The target was a zinc ribbon-containing RNA-binding protein from Cytophagales, and the sequence used may represent a single domain of it. The binding site was almost entirely helical and combined hydrophobic side chains with polar and charged neighbors.

Target sequence: MKKYQDFNPRKKEITPLKEAFEELLQAYKLKDRFNERKIVSAWGEMMGNSIASRTSSIYAKDKKLFVKLSSGPIKKELMMNKSRIIHIIEEKFGKGAIEDITFL

Starting nanobody (VHH) sequence: QVQLVESGGGLVQAGGSLRLSCAASGFTFSLNSMGWYRQAPGKQRELVAAISYEGGTKYGDSVKGRFTISRGNAKNTVYLQMNSLSVEDTAVYYCARINLLSDYGEDESDVDYWGQGTQVTVSS

Co-folded model of the target and the binder:
Amino acid sequence: MKKYQDFNPRKKEITPLKEAFEELLQAYKLKDRFNERKIVSAWGEMMGNSIASRTSSIYAKDKKLFVKLSSGPIKKELMMNKSRIIHIIEEKFGKGAIEDITFL
Amino acid sequence: QVQLVESGGGLVQAGGSLRLSCAASGFTFSLNSMGWYRQAPGKQRELVAAISYEGGTKYGDSVKGRFTISRGNAKNTVYLQMNSLSVEDTAVYYCARINLLSDYGEDESDVDYWGQGTQVTVSS
């Protein structure tokens, strides 16, 4: 039976715990990026064709969604419905999936 | 993917009643306004009834007092109770998801997704 071996002798007693903590942090970061990509991909389905056809760009970063609209009137209307849109996203992807939306 | 599936259509005698159902999937049903539209042969599609995500309702003038729209958010279903039917109510009835820019979908451009439709035929 093989024994577990430490990867770095100069930090043996701390290295496995630090590596486990960093793995946990990386997993949370990857989960956030995955969710952000799913939200961007689902924008058209959630908002419908009228809004999707006038969305010139959309991306997410740090749980913030950035949406550029090609129509000023539609942009204004969406700004007035920001909390409803966040709630739609949260019902599909979980509470806290997006914290804010900026309409450009 | 968004799906809207209507049921409950059929043949009914004048003065009779029908209840239409629309099963919705693929979106956050409770936060979307929903509607029923109809199209009779040779006519434009028109709003029959709409229900907002907050529960407010609107009816076309020709059906007010006779038809009732309701929603069951737990079942992701919107309903249309049609009473006192007349021959003029003969049409294909469509379930619709109304876009976020409109509360009640007063024209077809306010609709994001349409169901396939269900035939309602009222005989004299």

The site drew on two stretches of the target, Gly44 to Ile51 and Ile74 to Glu91. In the starting binder, Thr28 and Leu31 of CDR1 and Tyr53 of CDR2 faced the helix bearing target Arg84 and Ile88. CDR3 placed Leu100 and Leu101 on hydrophobic surface, with Arg97 and Asp112 near target Glu45 and Gly48, respectively. All structures and changes in binding were computational predictions, and none was verified experimentally. Each mutant was made from the running best and compared with it.

Mutation of leucine 31 to tyrosine in CDR1 was computed to be favorable. The new residue kept the backbone hydrogen bond to target Arg84 and the packing against His87 and Ile88, and it also reached Glu91. Broader coverage of this helix may have outweighed the loss of contact between binder Leu100 and target Ile51. The mutant became the running best.

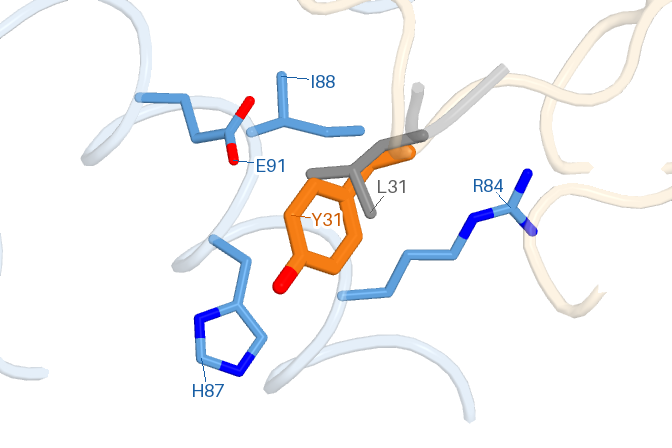
Leucine 31 to tyrosine, with the old side chain in gray, the new one in orange, and target Arg84, His87, Ile88 and Glu91 in blue. Only one of the repeated predictions is pictured each time, with dashes for its possible hydrogen bonds; a bond that most other predictions lack is treated as absent in the text.

Changing aspartate 112 to asparagine in CDR3 was computed to be strongly unfavorable. The aspartate had rested against Gly48 in a target loop, whereas the mutant could not be placed reliably on the target. Because the two side chains are similar in size, the result suggested a role for the carboxylate.

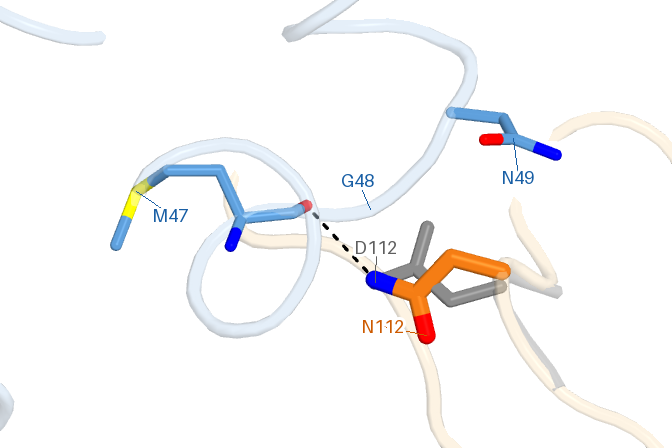
Aspartate 112 to asparagine, beside target Met47, Gly48 and Asn49.

In CDR1, threonine 28 to alanine was computed to be favorable and was carried forward. Alanine gave up a hydrogen bond to the backbone of target Ile88 but still packed against Ile88 and Glu91. A close fit to the helix appeared to matter more than that bond.

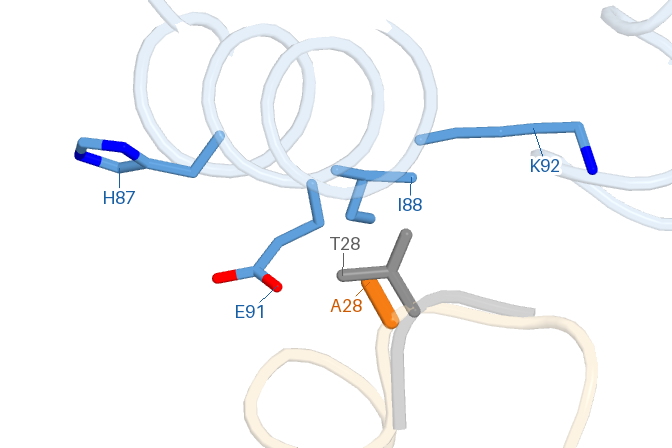
Threonine 28 to alanine, with target His87, Ile88, Glu91 and Lys92.

A strongly unfavorable effect was computed for alanine 28 to lysine. Alanine had sat against target Ile88 and Glu91, but the mutant yielded no dependable binding geometry. Although lysine could in principle pair with the glutamate, its length was probably difficult to accommodate.

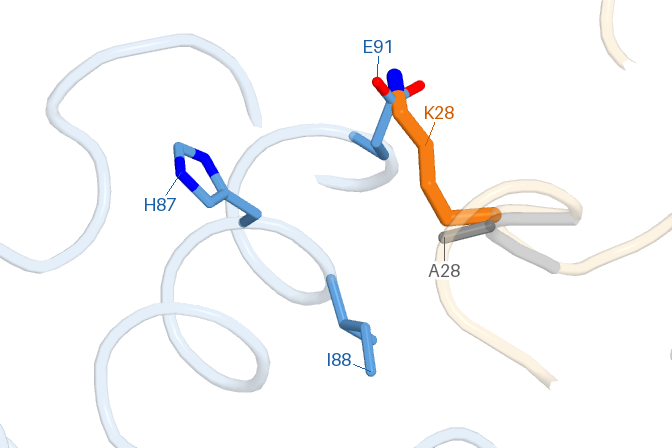
Alanine 28 to lysine, laid onto the earlier design's pose, with target His87, Ile88 and Glu91.

The CDR3 mutation leucine 100 to tryptophan was computed to be highly unfavorable. Leucine had contacted target Met47 and Ile88, and tryptophan added Ile51, Leu78, Asn81, Arg84 and Ile85. However, binder Arg97 lost its hydrogen bond to the backbone of target Met46, and binder Leu101 left target Glu77. The bulky indole may have touched more surface at the cost of displacing the loop.

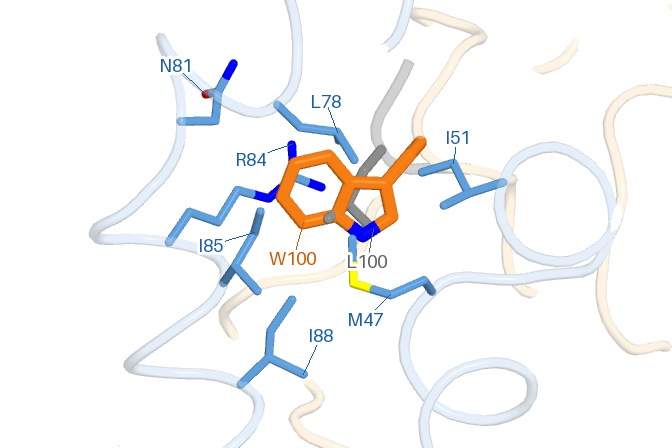
Leucine 100 to tryptophan, among target Met47, Ile51, Leu78, Asn81, Arg84, Ile85 and Ile88.

Tyrosine 53 to tryptophan, in CDR2, was computed to be about neutral. Both residues packed against target Arg84, consistent with either aromatic face serving as a surface for the arginine. The running best kept tyrosine.

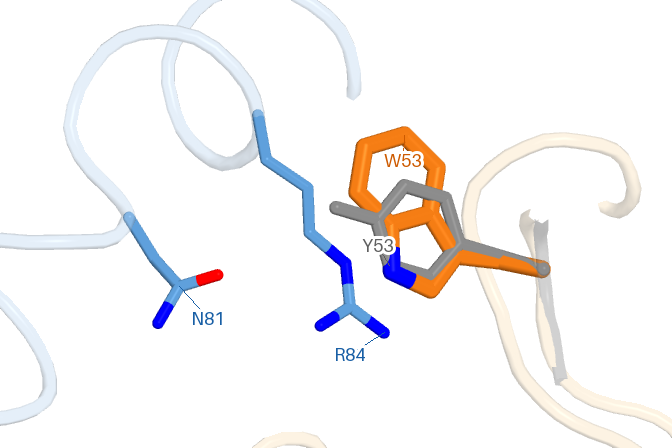
Tyrosine 53 to tryptophan, near target Asn81 and Arg84.

For tyrosine 31 to phenylalanine, the computed effect was strongly unfavorable. Phenylalanine retained the backbone hydrogen bond to target Arg84 and the contacts with His87, Ile88 and Glu91, but no longer packed against Arg84, as tyrosine did in the running best. Binder Val2 gained a backbone hydrogen bond to target Glu45. The hydroxyl may have helped seat the ring among polar neighbors, although the contacts did not explain so large a penalty.

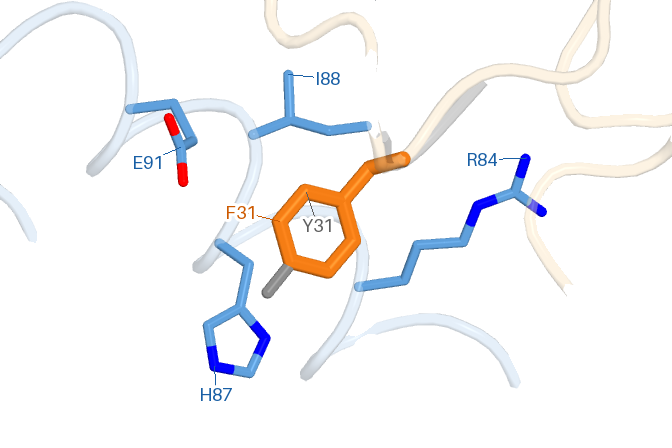
Tyrosine 31 to phenylalanine, with target Arg84, His87, Ile88 and Glu91.

Returning tyrosine 31 to leucine was computed to be unfavorable. Leucine also lost the packing against target Arg84 while keeping the backbone hydrogen bond and the contacts with His87, Ile88 and Glu91. Reaching Glu91 was therefore unlikely to account for tyrosine's advantage by itself.

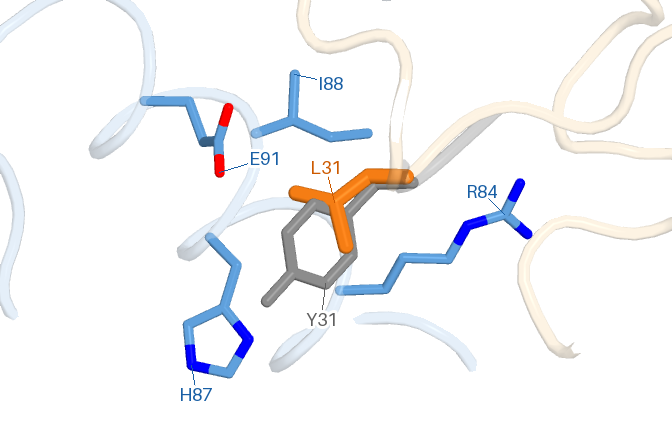
Tyrosine 31 to leucine, facing target Arg84, His87, Ile88 and Glu91.

Aspartate 112 to tyrosine was computed to be highly unfavorable. The contact with target Gly48 gave way to a complex too uncertain to interpret. Bulk may have contributed, but loss of the negative charge was the feature shared with the asparagine mutant.

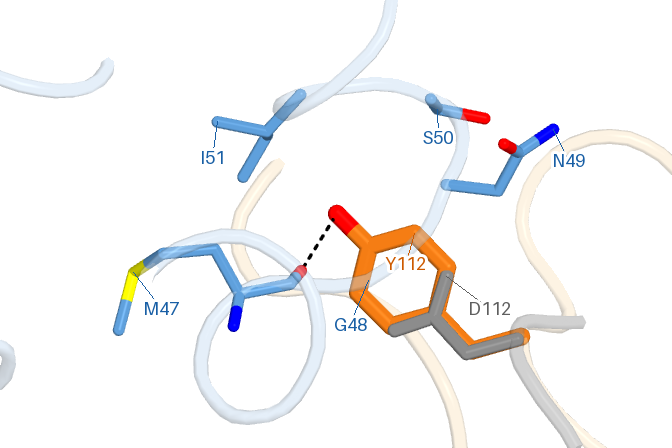
Aspartate 112 to tyrosine, alongside target Met47 through Ile51.

Mutating tyrosine 53 to serine was computed to be strongly unfavorable. Without the ring that had lain against target Arg84, no convincing arrangement of the complex emerged. Together with the tolerance of tryptophan, this suggested a need for a broad aromatic side chain.

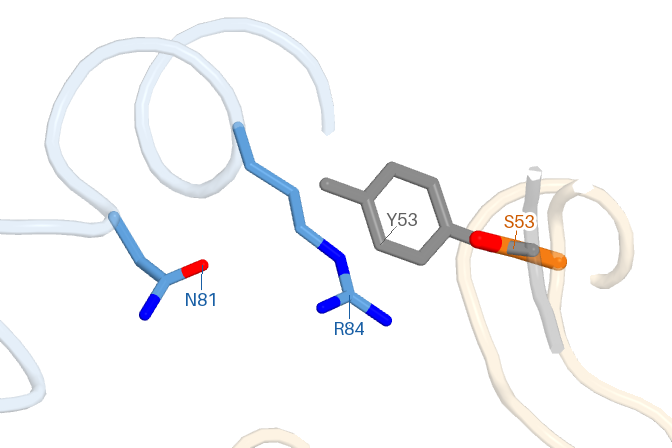
Tyrosine 53 to serine, near target Asn81 and Arg84.

The mutation alanine 28 to leucine was computed to be very unfavorable. Alanine had fitted against target Ile88 and Glu91, whereas the placement of the leucine mutant was uncertain. Since a hydrophobic residue fared like lysine, limited space was a likelier cause than charge.

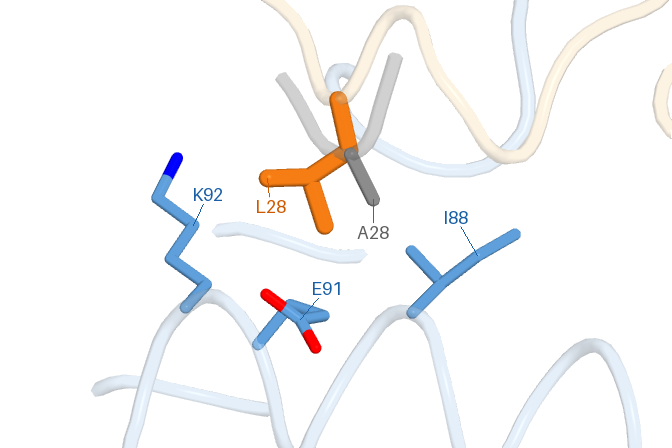
Alanine 28 to leucine, with target Ile88, Glu91 and Lys92.

In CDR3, tyrosine 113 to arginine was computed to be strongly unfavorable. Tyrosine had only grazed target Glu45, and arginine made no persistent contact despite its complementary charge. Binder Val2 gained a backbone hydrogen bond to target Glu45, while binder Arg97 lost its bond to the backbone of target Met46. The tyrosine may thus have helped position CDR3.

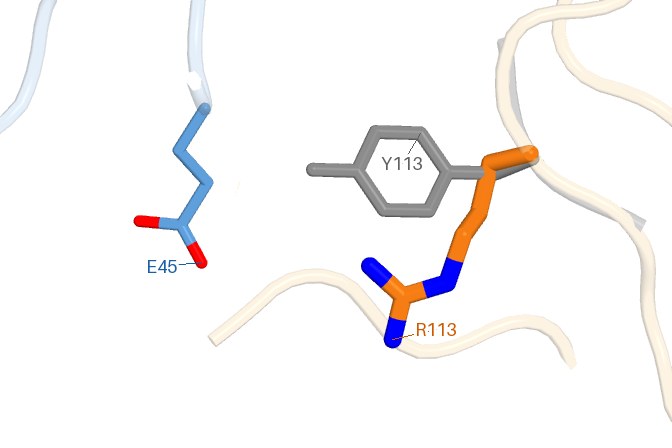
Tyrosine 113 to arginine, beside target Glu45.

A favorable effect was computed for asparagine 99 to serine in CDR3. Asparagine had made marginal contact with target Ser50, whereas serine formed a hydrogen bond to it. The shorter side chain probably placed its polar group at a more suitable distance. Ser99 was incorporated into the running best.

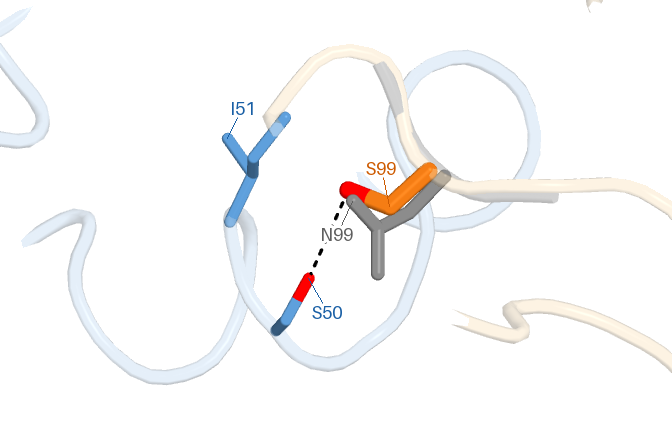
Asparagine 99 to serine, with target Ser50 and Ile51.

Asparagine 32 to phenylalanine, in CDR1, was computed to be favorable and was retained. Asparagine had only brushed target Arg84 and Ile88, while phenylalanine packed against Ile88, a suitably hydrophobic partner. Elsewhere, binder Leu100 regained target Ile51, and target Ser50 acquired packing from binder Leu101 and a hydrogen bond from binder Asp112. These gains apparently outweighed the loss of binder Val2 packing on target Glu45 and of the hydrogen bond from binder Arg97 to that residue's backbone.

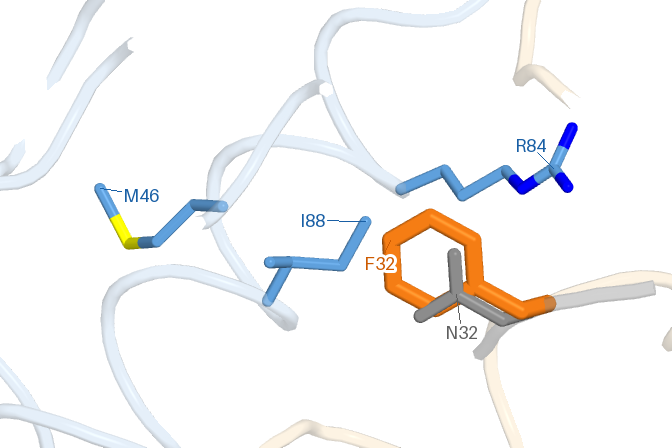
Asparagine 32 to phenylalanine, with target Met46, Arg84 and Ile88.

Changing alanine 28 to histidine was computed to be highly unfavorable. Histidine kept the contact with target Glu91 but lost Ile88, and binder Tyr31 lost its own contact with Glu91. A new hydrogen bond from binder Asp112 to the backbone of target Asn49 did not compensate. The ring plausibly crowded CDR1 away from the helix.

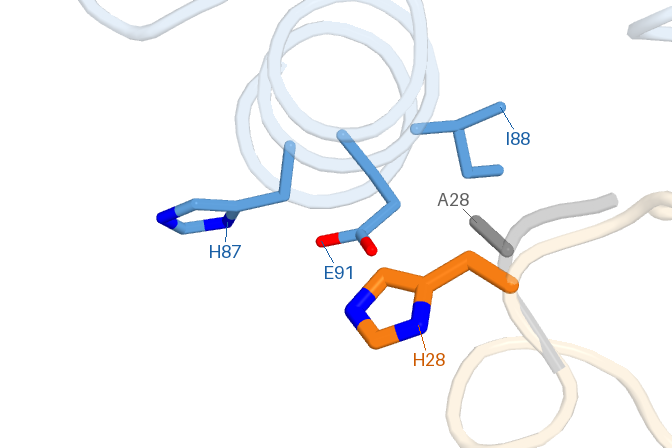
Alanine 28 to histidine, near target His87, Ile88 and Glu91.

For aspartate 112 to glutamine, the computed effect was unfavorable. Glutamine stayed against target Gly48 but hydrogen-bonded to the backbone of Met47 instead of to Ser50. Binder Ser99 also lost its bond to target Ser50, and binder Leu100 lost target Met47 and Ile51. The short, charged aspartate seemed better able to support the surrounding CDR3 contacts.

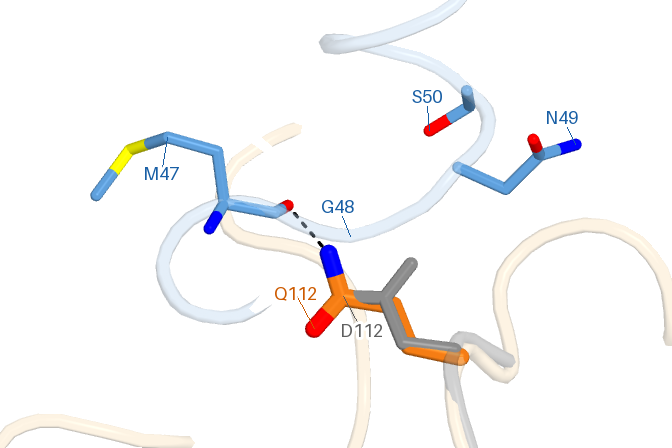
Aspartate 112 to glutamine, with target Met47, Gly48, Asn49 and Ser50.

Glutamate 106 to aspartate, in CDR3, was computed to be essentially neutral. Neither residue made lasting contact with the target, so shortening the side chain while preserving its charge presumably mattered little. Glutamate was kept.

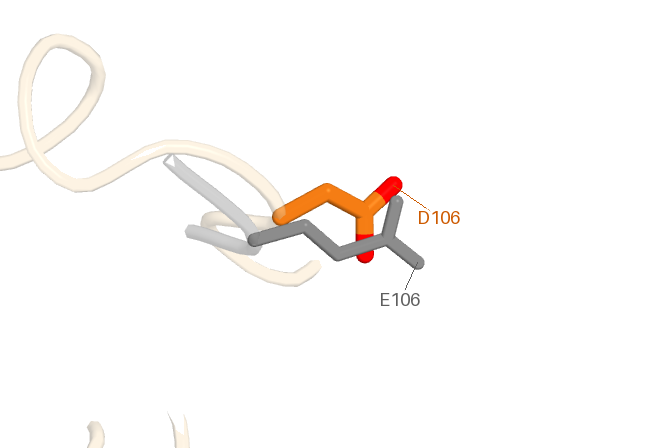
Glutamate 106 to aspartate, with no target residue close enough to be drawn.

Alanine 28 to lysine, now in the binder carrying Ser99 and Phe32, was again computed to be strongly unfavorable. Lysine touched target Glu91 but lost alanine's contact with Ile88, and binder Tyr31 no longer reached target Glu91. The resemblance to the histidine mutant supported a size limit at this position.

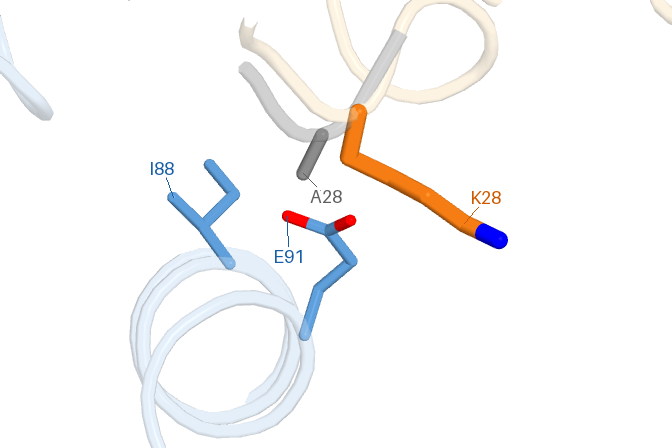
Alanine 28 to lysine, beside target Ile88 and Glu91.

Mutation of leucine 101 to phenylalanine in CDR3 was computed to be unfavorable. The ring preserved contacts with target Ser50, Ile51, Ile74 and Glu77 but lost Leu78, and binder Leu100 lost target Arg84. A branched aliphatic side chain probably fitted this surface better than a flat ring.

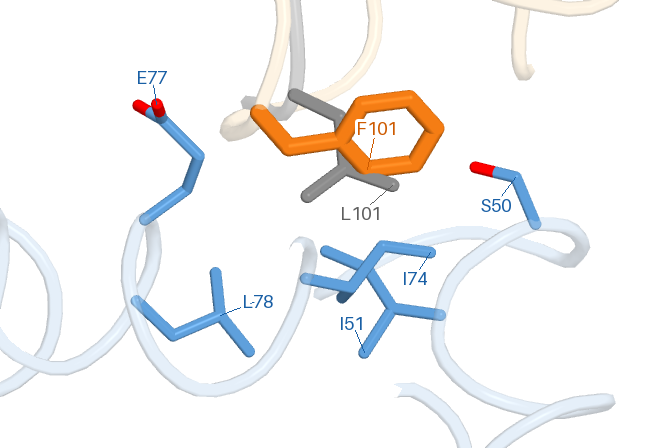
Leucine 101 to phenylalanine, among target Ser50, Ile51, Ile74, Glu77 and Leu78.

The best design of the series combined threonine 28 to alanine, leucine 31 to tyrosine, asparagine 32 to phenylalanine and asparagine 99 to serine. Its binding was computed to be far more favorable than that of the starting nanobody, and its interface was predicted with confidence.

Final sequence: QVQLVESGGGLVQAGGSLRLSCAASGFAFSYFSMGWYRQAPGKQRELVAAISYEGGTKYGDSVKGRFTISRGNAKNTVYLQMNSLSVEDTAVYYCARISLLSDYGEDESDVDYWGQGTQVTVSS

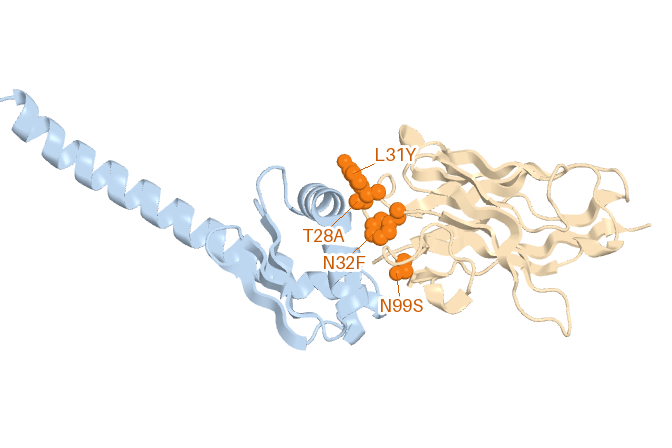
The whole final complex, with the target in pale blue, the binder in pale orange, and side chains that differ from the start as orange spheres.

Overall, the predictions favored a binder that closely covered the target helix from Arg84 to Glu91. This called for a small residue at binder position 28, with alanine the best tested, together with tyrosine at 31 and phenylalanine at 32, all packed around target Ile88. An aromatic residue at binder position 53, either tyrosine or tryptophan, suited target Arg84. In CDR3, leucines at 100 and 101 were preferred over the hydrophobic surface formed by target Met47, Ile51, Ile74, Leu78, Ile85 and Ile88. Short polar side chains, binder Ser99 and Asp112, hydrogen-bonded to target Ser50, while binder Arg97 and Tyr113 engaged the target backbone at Met46 and Glu45, respectively.

The predictions disfavored long or bulky residues at binder position 28, the aromatic replacements tried at 100 and 101, and removal of the Tyr31 hydroxyl, the ring at 53, the Asp112 carboxylate or Tyr113. Neither extra contact area nor a nearby opposite charge ensured better predicted binding, and the favored side chains were generally those that fitted their own site while leaving the main neighboring contacts in place.